The binder covered a mostly helical surface on the KH-like domain of the GTPase Der from Francisella tularensis subsp. mediasiatica, where hydrophobic side chains lay among acidic ones. None of these binders was made or tested, so every structure and outcome is a prediction.

Target sequence: KKITTADATCLMQLAVEAHSLPMVGKFRIKLKYAHVGGHNPPVIVIHGNQVSRLPNSYKRYLENFFREALDFRGTPIVFEFKQSE

Starting binder, a 121-residue nanobody: QWQLVESGGGLVQAGGSLRLSCTASGFRVKRTLMGWYRQTAGNEREWVAFILTSGGTIYADSVEGRFTISRDNAKNTVYLQMNSLKPEDTAVYYCAALDGGYDSGKNSRYWGQGTPVTVSS

Modelled complex:
């Protein structure tokens, strides 16, 4: 099953609209875009600001959102969160 | 220029069904992230259904199992079949096209005029 950068970024945006990013102290976490970064297993790379501060519960939420949307239930997907410049 | 024209809204009793249509011009729905949002008074628009360029579909929790998004590429049209309607589905429904997702953290969105849906108890 193939996913484009546009689709991955759209899914990320829809997930954030459905369940807002948390504020962590003074830091405003922002997710910017997502893309496919690898195969077997599939790798979804999410770029953003302050992503190291994203709570594990929110990372789990994003992972579940993508799994449901892409119908990868039971298939491992690796998620990477990268700090943007 | 991208244009979206919506139709199919109206008044329906709870438990009823409506089918919304959105005909696009200036671009091809097949290659565009298309979806439906809705807005109630005093609130921000919220998405309810999207169809991905791959053809995959995704639904908000509140409508999953009741709403079905589809597209007819030959007619350049996207549909929202709304079944088992509830009073809380009352809103103005907007067709949306997202410009490829290249905007970091934001999408460039095109909207139709909106089509009102009222679900009476």
């Amino acid at each position: 099953k193939k996913i484009t950068t546009a689709d991955a970024t759209c899914l990320m945006q829809l997930a954030v609209e459905a369940h807002s990013l948390p504020m962590v102290g003074k830091f405003r976490i922002k997710l910017k875009y997502a893309h496919v970064g690898g195969h077997n297993p599939p790798v979804i790379v999410i770029h953003g600001n302050q992503v190291s501060r994203l709570p594990n519960s929110y990372k789990r939420y994003l992972e579940n959102f993508f799994r449901e949307a892409l119908d990868f239930r039971g298939t491992p997907i690796v998620f990477e969160f990268k700090q943007s410049e | 220029q991208w244009q979206l024209v919506e139709s199919g809204g109206g008044l329906v009793q709870a438990g009823g069904s409506l089918r919304l249509s959105c005909t696009a011009s200036g671009f091809r729905v097949k290659r565009t992230l298309m979806g439906w949002y809705r807005q109630t008074a005093g609130n921000e628009r919220e998405w309810v259904a999207f169809i991905l360029t791959s053809g995959g579909t995704i639904y908000a929790d509140s409508v999953e199992g009741r709403f079905t998004i589809s597209r007819d590429n030959a007619k350049n049209t996207v549909y929202l079949q709304m079944n088992s309607l509830k009073p809380e589905d009352t809103a103005v429904y907007y067709c949306a096209a997202l410009d490829g997702g290249y905007d970091s953290g934001k999408n460039s969105r095109y909207w139709g005029q909106g089509t009102p849906v009222t679900v009476s108890s």

Numbering runs sequentially along each chain and follows no antibody scheme. At the start, binder residues L33, W47, F50, L52 and I58 covered a hydrophobic patch that included target C10, L11, L14, F65 and A69. Binder T53 and S54 hydrogen-bonded to target D7, while binder Y37 and R109 engaged target E17.

## Candidate 1: G56→N

With G56→N in CDR2, predicted binding improved over the starting design. Glycine had made no lasting contact, whereas asparagine hydrogen-bonded to the backbone of target A69, probably adding an anchor beside the hydrophobic patch. This became the best design so far.

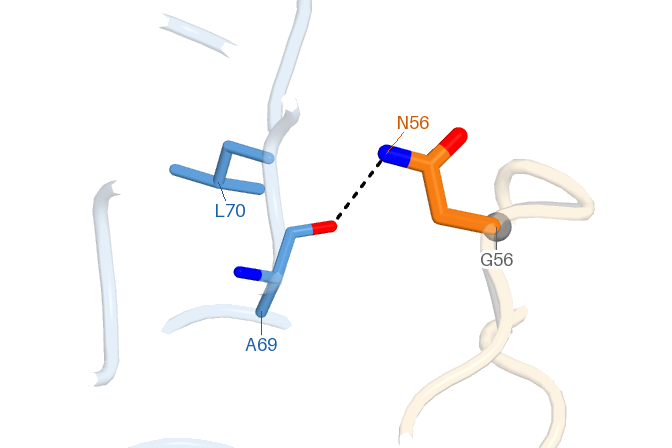
G56→N near target A69 and L70, with the old residue in gray, the new in orange and the target's residues in blue. These views use one predicted model apiece and draw its polar contacts as dashes; the discussion ignores those that don't recur across predictions.

## Candidate 2: L33→W, T57→W, I58→Y, Y102→N

In this candidate, L33→W, T57→W, I58→Y and Y102→N, spread over all three CDRs, made the modeled binder far less sticky. No reliable pose emerged. Binder L33 had rested against target A6, D7 and C10, and binder I58 against target L11, L14, F65 and A69. Large rings may not have fitted there, though no single substitution could be blamed. All were dropped.

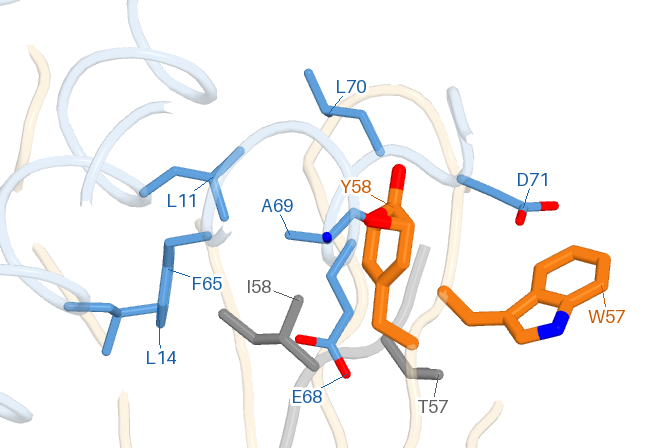
I58→Y and T57→W with target L11, L14, F65 and A69.

## Candidate 3: L52→I, S54→T

After L52→I and S54→T in CDR2, the binder was predicted to hold on about as tightly as the best design so far. The pose shifted, leaving both new residues only grazing the target, and the backbone hydrogen bonds from binder positions 53 and 54 to target D7 disappeared. New packing of binder L98 against target L14 may have compensated. The pair was not kept.

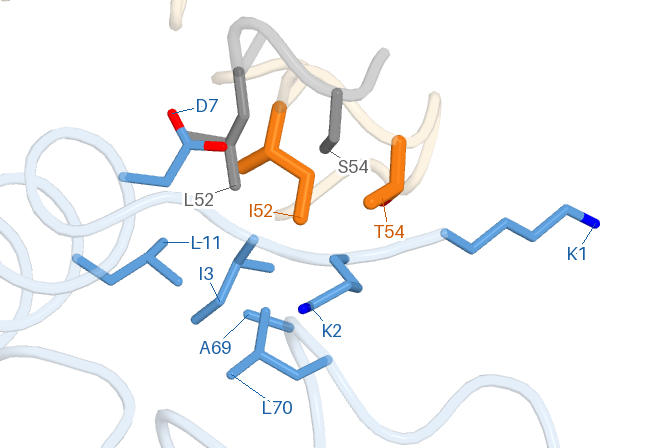
L52→I and S54→T with target K1, I3, D7 and L11.

## Candidate 4: T53→R, T57→F, I58→W, Y102→T

Modeling suggested that, upon T53→R, T57→F, I58→W and Y102→T, the binder lost much of its affinity. It could not be placed with confidence, and the set was discarded. Binder positions 57 and 102 had only brushed the target, so likelier causes were disturbing the hydrogen bonds from binder T53 to target D7 or crowding the patch beneath binder I58.

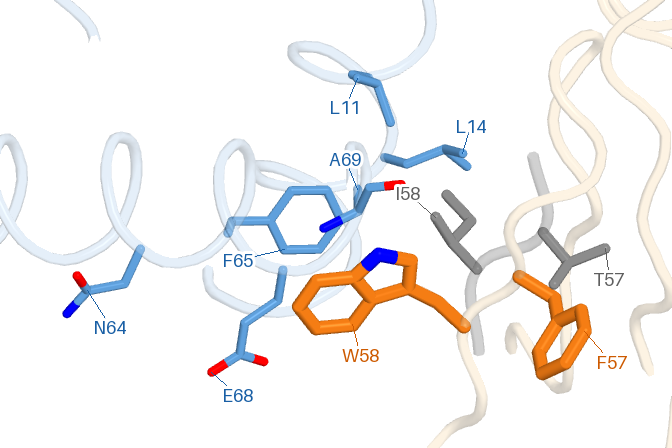
I58→W and T57→F with target L11, L14, F65 and A69.

## Candidate 5: G100→V

When G100→V in CDR3 was modeled, the stability of the complex was essentially unaffected. Valine leaned on target T9, where glycine had made no steady contact, but this small addition was apparently insufficient alone. The design retained glycine.

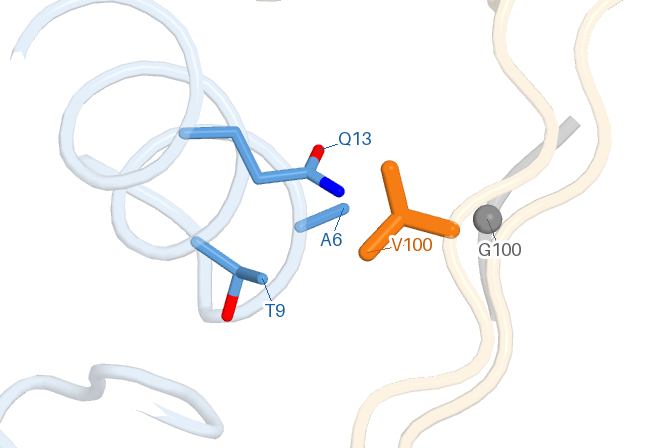
G100→V with target A6, T9 and Q13.

## Candidate 6: L33→T

With L33→T in CDR1, predicted binding held steady. Threonine stayed against target C10 and exchanged leucine's packing on target A6 and D7 for a hydrogen bond to that aspartate. Packing increased elsewhere, but binder S54 lost its own bond to target D7. The trade seemed even and was not adopted.

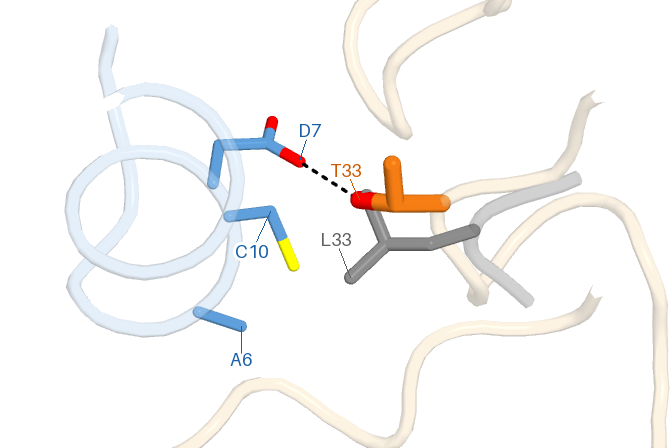
L33→T with target A6, D7 and C10.

## Candidate 7: S54→K

Here S54→K in CDR2 rendered the binder far less sticky in the prediction. Serine's backbone had bonded to target D7; with lysine, no dependable pose was found. A positive charge might seem suited to an aspartate, but the long side chain may have crowded the loop or been repelled by target K2. Serine stayed.

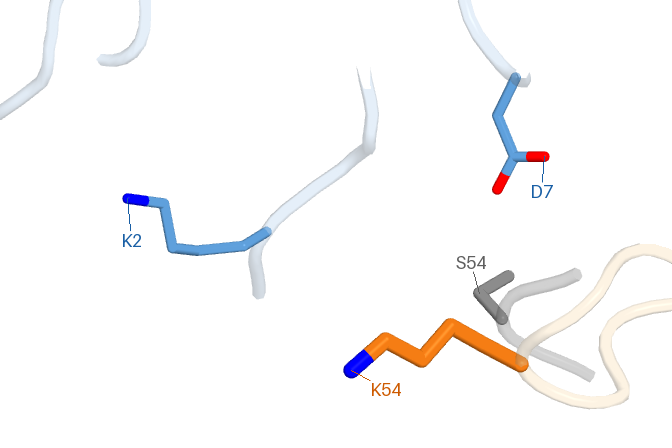
S54→K with target K2 and D7.

## Candidate 8: S54→T, T57→I, Y102→R, N107→A

After S54→T, T57→I, Y102→R and N107→A, the computed grip roughly matched that of the best design so far. In CDR3, binder N107 had by now only skimmed target Q13, whereas alanine bonded to it through the backbone and touched target C10. However, the pose moved, binder residues 53 and 54 lost their backbone bonds to target D7, and binder I57 and R102 found no steady partner. Nothing was carried forward.

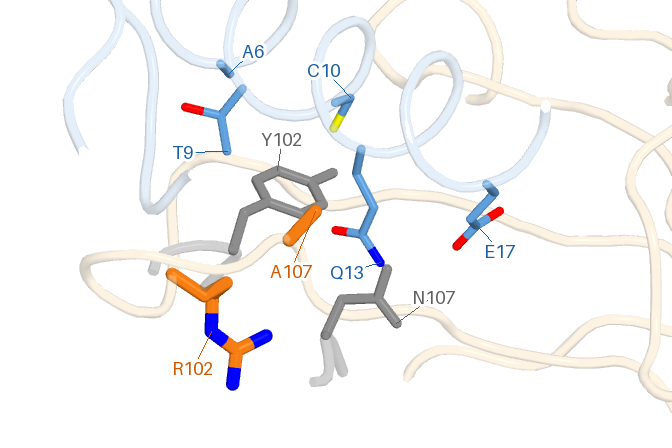
N107→A and Y102→R with target A6, T9, C10 and Q13.

## Candidate 9: D103→E

Modeling suggested that D103→E in CDR3 cost the binder affinity. Neither residue made steady contact with the target. Binder L52, T53 and S54 all lost interactions with target D7, which may account for the decline, but the contacts did not explain how a CDR3 substitution caused this. It was rejected.

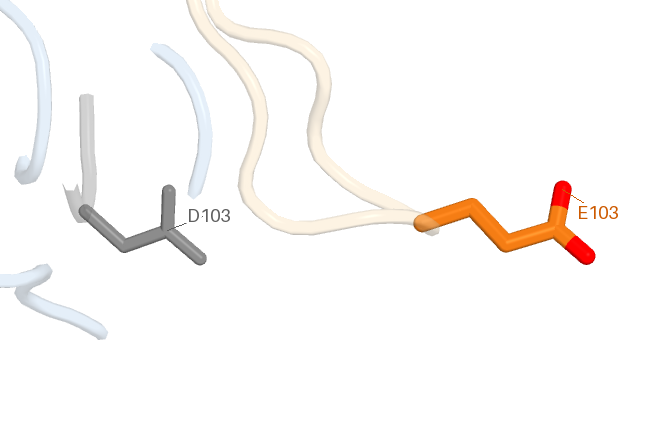
D103→E, with the old binder laid onto the new pose and no target residue close enough to draw.

## Candidate 10: L52→H, S54→L, D103→Y, S104→E

When L52→H, S54→L, D103→Y and S104→E were modeled, the complex was greatly destabilized. It had no trustworthy pose, and the set was dropped. The two CDR3 residues had lacked stable contacts, whereas binder L52 and S54 had both engaged target D7. Suspicion therefore fell on the polar ring and added bulk in CDR2.

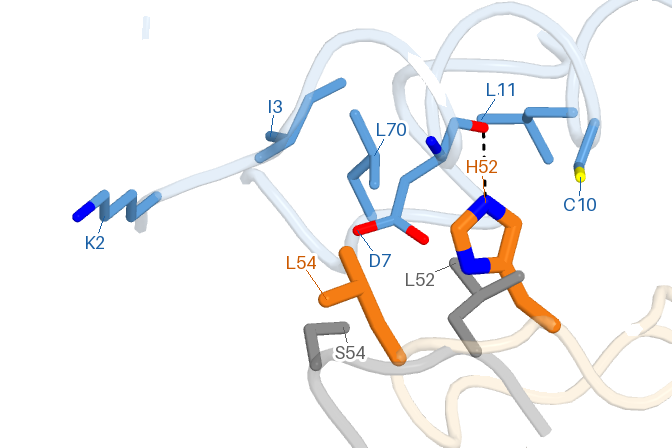
L52→H and S54→L with target K2, D7 and L11.

## Candidate 11: L33→T, I58→V, G100→V, N107→V

With L33→T, I58→V, G100→V and N107→V, predicted binding improved. Binder T33 gained a hydrogen bond to target D7, and binder V100 settled against target A6 and T9. The smaller V58 still covered target L11, F65 and A69 but no longer reached target L14, while binder V107 merely grazed target T9.

L33→T and G100→V had each been neutral alone, so the gain could have come from the other two or from the combination. All four entered the best design so far.

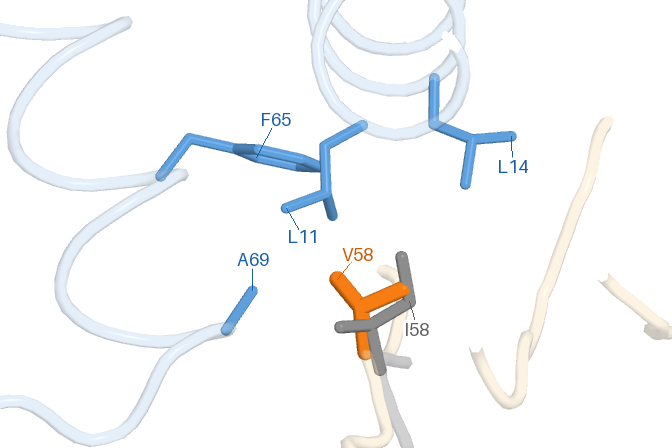
I58→V with target L11, L14, F65 and A69.

## Candidate 12: L52→I, S54→T, S104→G, R109→K

Together, L52→I, S54→T, S104→G and R109→K left the modeled binder far less sticky. No convincing pose remained. The set touched both acidic anchors, since binder L52 and S54 had contacted target D7 and binder R109 had formed a salt bridge with target E17. Individual effects could not be separated, and the candidate was discarded.

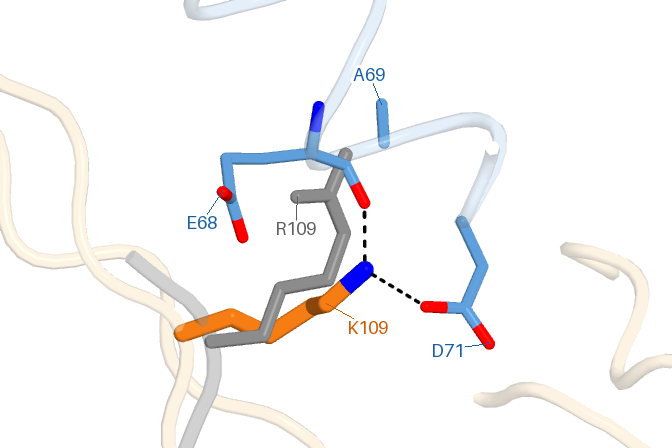
R109→K with target E68, A69 and D71, the old binder laid onto the new pose.

## Candidate 13: F50→M, V58→I

After F50→M and V58→I in CDR2, the binder was expected to hold on far more loosely than the best design so far. Its placement became uncertain. Earlier designs had accommodated isoleucine at position 58, so the likelier cause was replacing the rigid ring of binder F50, which lay on target L14, with a flexible chain. Neither substitution was kept.

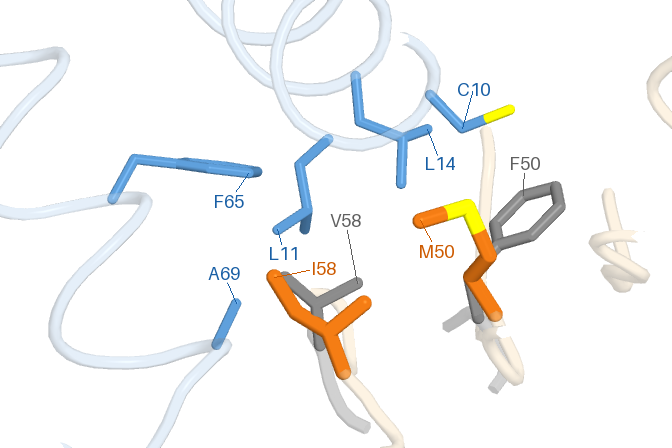
V58→I and F50→M with target C10, L11, L14, F65 and A69.

## Candidate 14: S54→T

Modeling suggested that, upon S54→T alone, the binder lost affinity. The backbone bond to target D7 gave way to a glancing contact, and binder L52 and V58 lost packing on target D7 and F65, respectively. Threonine's extra methyl group may have displaced the loop, a cost perhaps offset by the accompanying substitutions in candidates 3 and 8. Serine was retained.

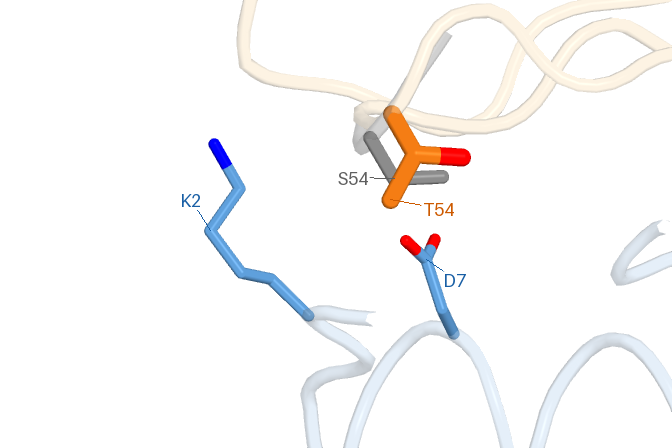
S54→T with target K2 and D7.

## Candidate 15: V107→Q

When V107→Q in CDR3 was modeled, the complex was destabilized. Valine had hardly touched target T9, and glutamine formed a hydrogen bond to target Q13. Other contacts appeared too, but binder S54 lost its bond to target D7 and binder W47 came away from target A18. A new hydrogen bond can apparently cost more elsewhere than it contributes. Valine stayed.

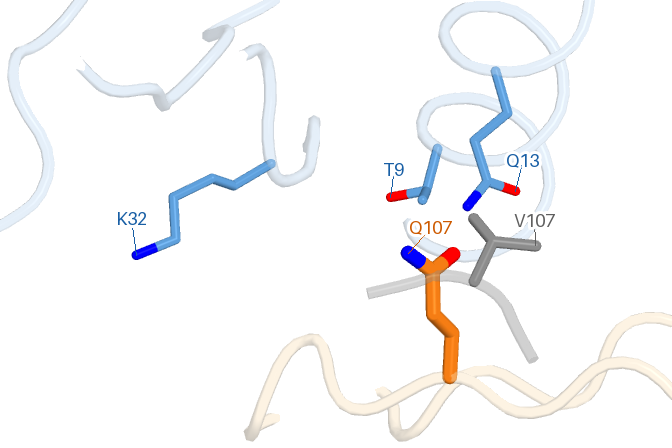
V107→Q with target T9, Q13 and K32, the old binder laid onto the new pose.

## Candidate 16: F50→N

With F50→N in CDR2, predicted binding weakened sharply. No reliable pose was found, and phenylalanine was kept. A small polar amide would be a poor cover for target L14, and together with candidate 13 this suggested that the site favored a large, flat hydrophobic group.

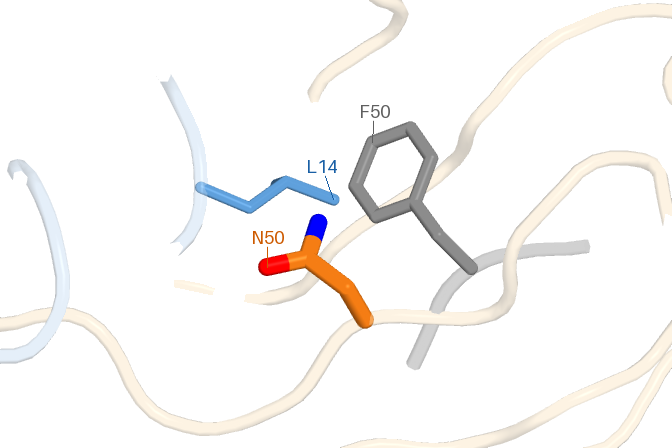
F50→N with target L14.

## Candidate 17: T53→R

In this candidate, T53→R in CDR2 made the binder far less sticky by prediction. Threonine had nestled against target D7 and hydrogen-bonded to it through both backbone and side chain. Arginine gave no credible pose and was rejected. As with S54→K, opposite charge seemed unable to replace a close fit.

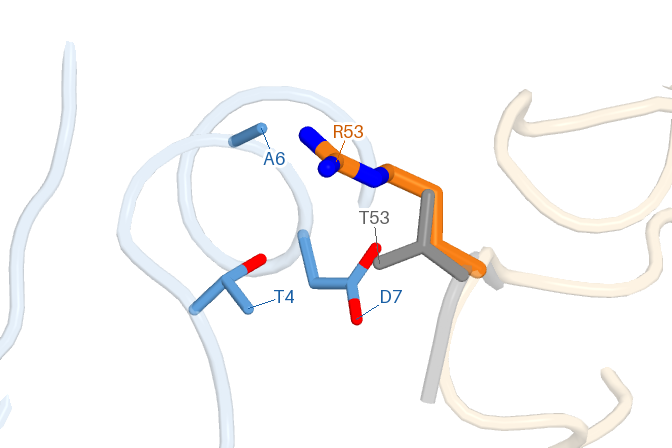
T53→R with target T4, A6 and D7.

## Candidate 18: R109→K

After R109→K in CDR3, the binder was predicted to hold on more tightly than the best design so far. Both residues formed a salt bridge with target E17, so the contacts did not explain the gain. Lysine was carried forward. Its presence in candidate 12 showed how an unfavorable combination can conceal a useful substitution.

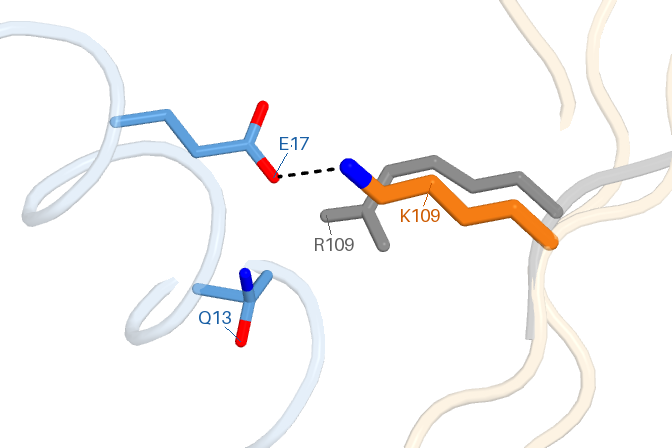
R109→K with target Q13 and E17.

## Candidate 19: L52→I, K106→P

Modeling suggested that, upon L52→I in CDR2 and K106→P in CDR3, the binder gained slightly in affinity. Isoleucine preserved leucine's packing on target D7 and L11, and neither residue at binder position 106 made steady contact. Proline may have stiffened CDR3, where L98 now met target L14 and S104 met target Y33, but neither substitution was tested alone. Both were kept.

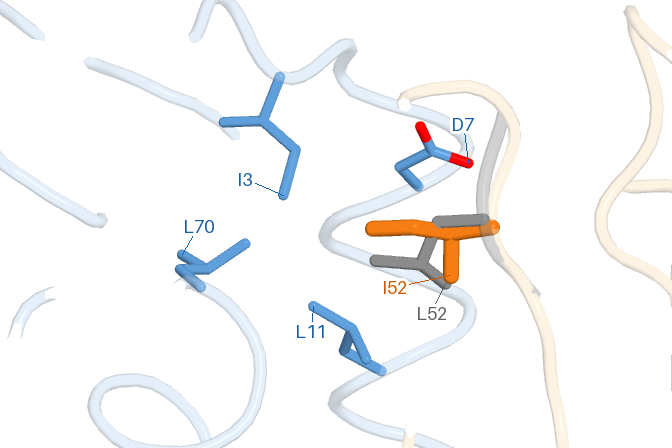
L52→I with target I3, D7, L11 and L70.

## What the predictions favored

Candidate 19 was the best design overall, with far better predicted binding than the start and a confidently modeled interface. It carried L33→T, L52→I, G56→N, I58→V, G100→V, K106→P, N107→V and R109→K.

Final sequence: QWQLVESGGGLVQAGGSLRLSCTASGFRVKRTTMGWYRQTAGNEREWVAFIITSGNTVYADSVEGRFTISRDNAKNTVYLQMNSLKPEDTAVYYCAALDVGYDSGPVSKYWGQGTPVTVSS

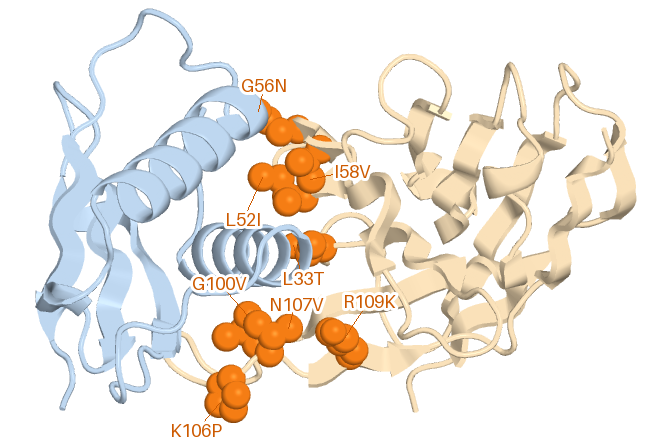
The final complex, with the target in pale blue, the binder in pale orange and side chains that differ from the start as orange spheres.

The predictions favored a hydrophobic center, with binder W47 and F50 over target L14, supported by aliphatic side chains at binder positions 52, 58, 98 and 100. Around it they favored closely fitted polar contacts. Binder T33 and T53 held target D7, binder N56 reached the backbone of target A69, and binder Y37 and K109 held target E17, with lysine preferred to arginine. Small serine remained the choice at binder position 54, although its bond to target D7 was not among the final contacts.

The predictions argued against long, positively charged side chains at binder positions 53 and 54, against losing the ring at 50 and, less certainly, against bulky aromatics at 57 and 58. Above all, they favored a compact CDR2 seated against target D7 and the neighboring hydrophobic patch.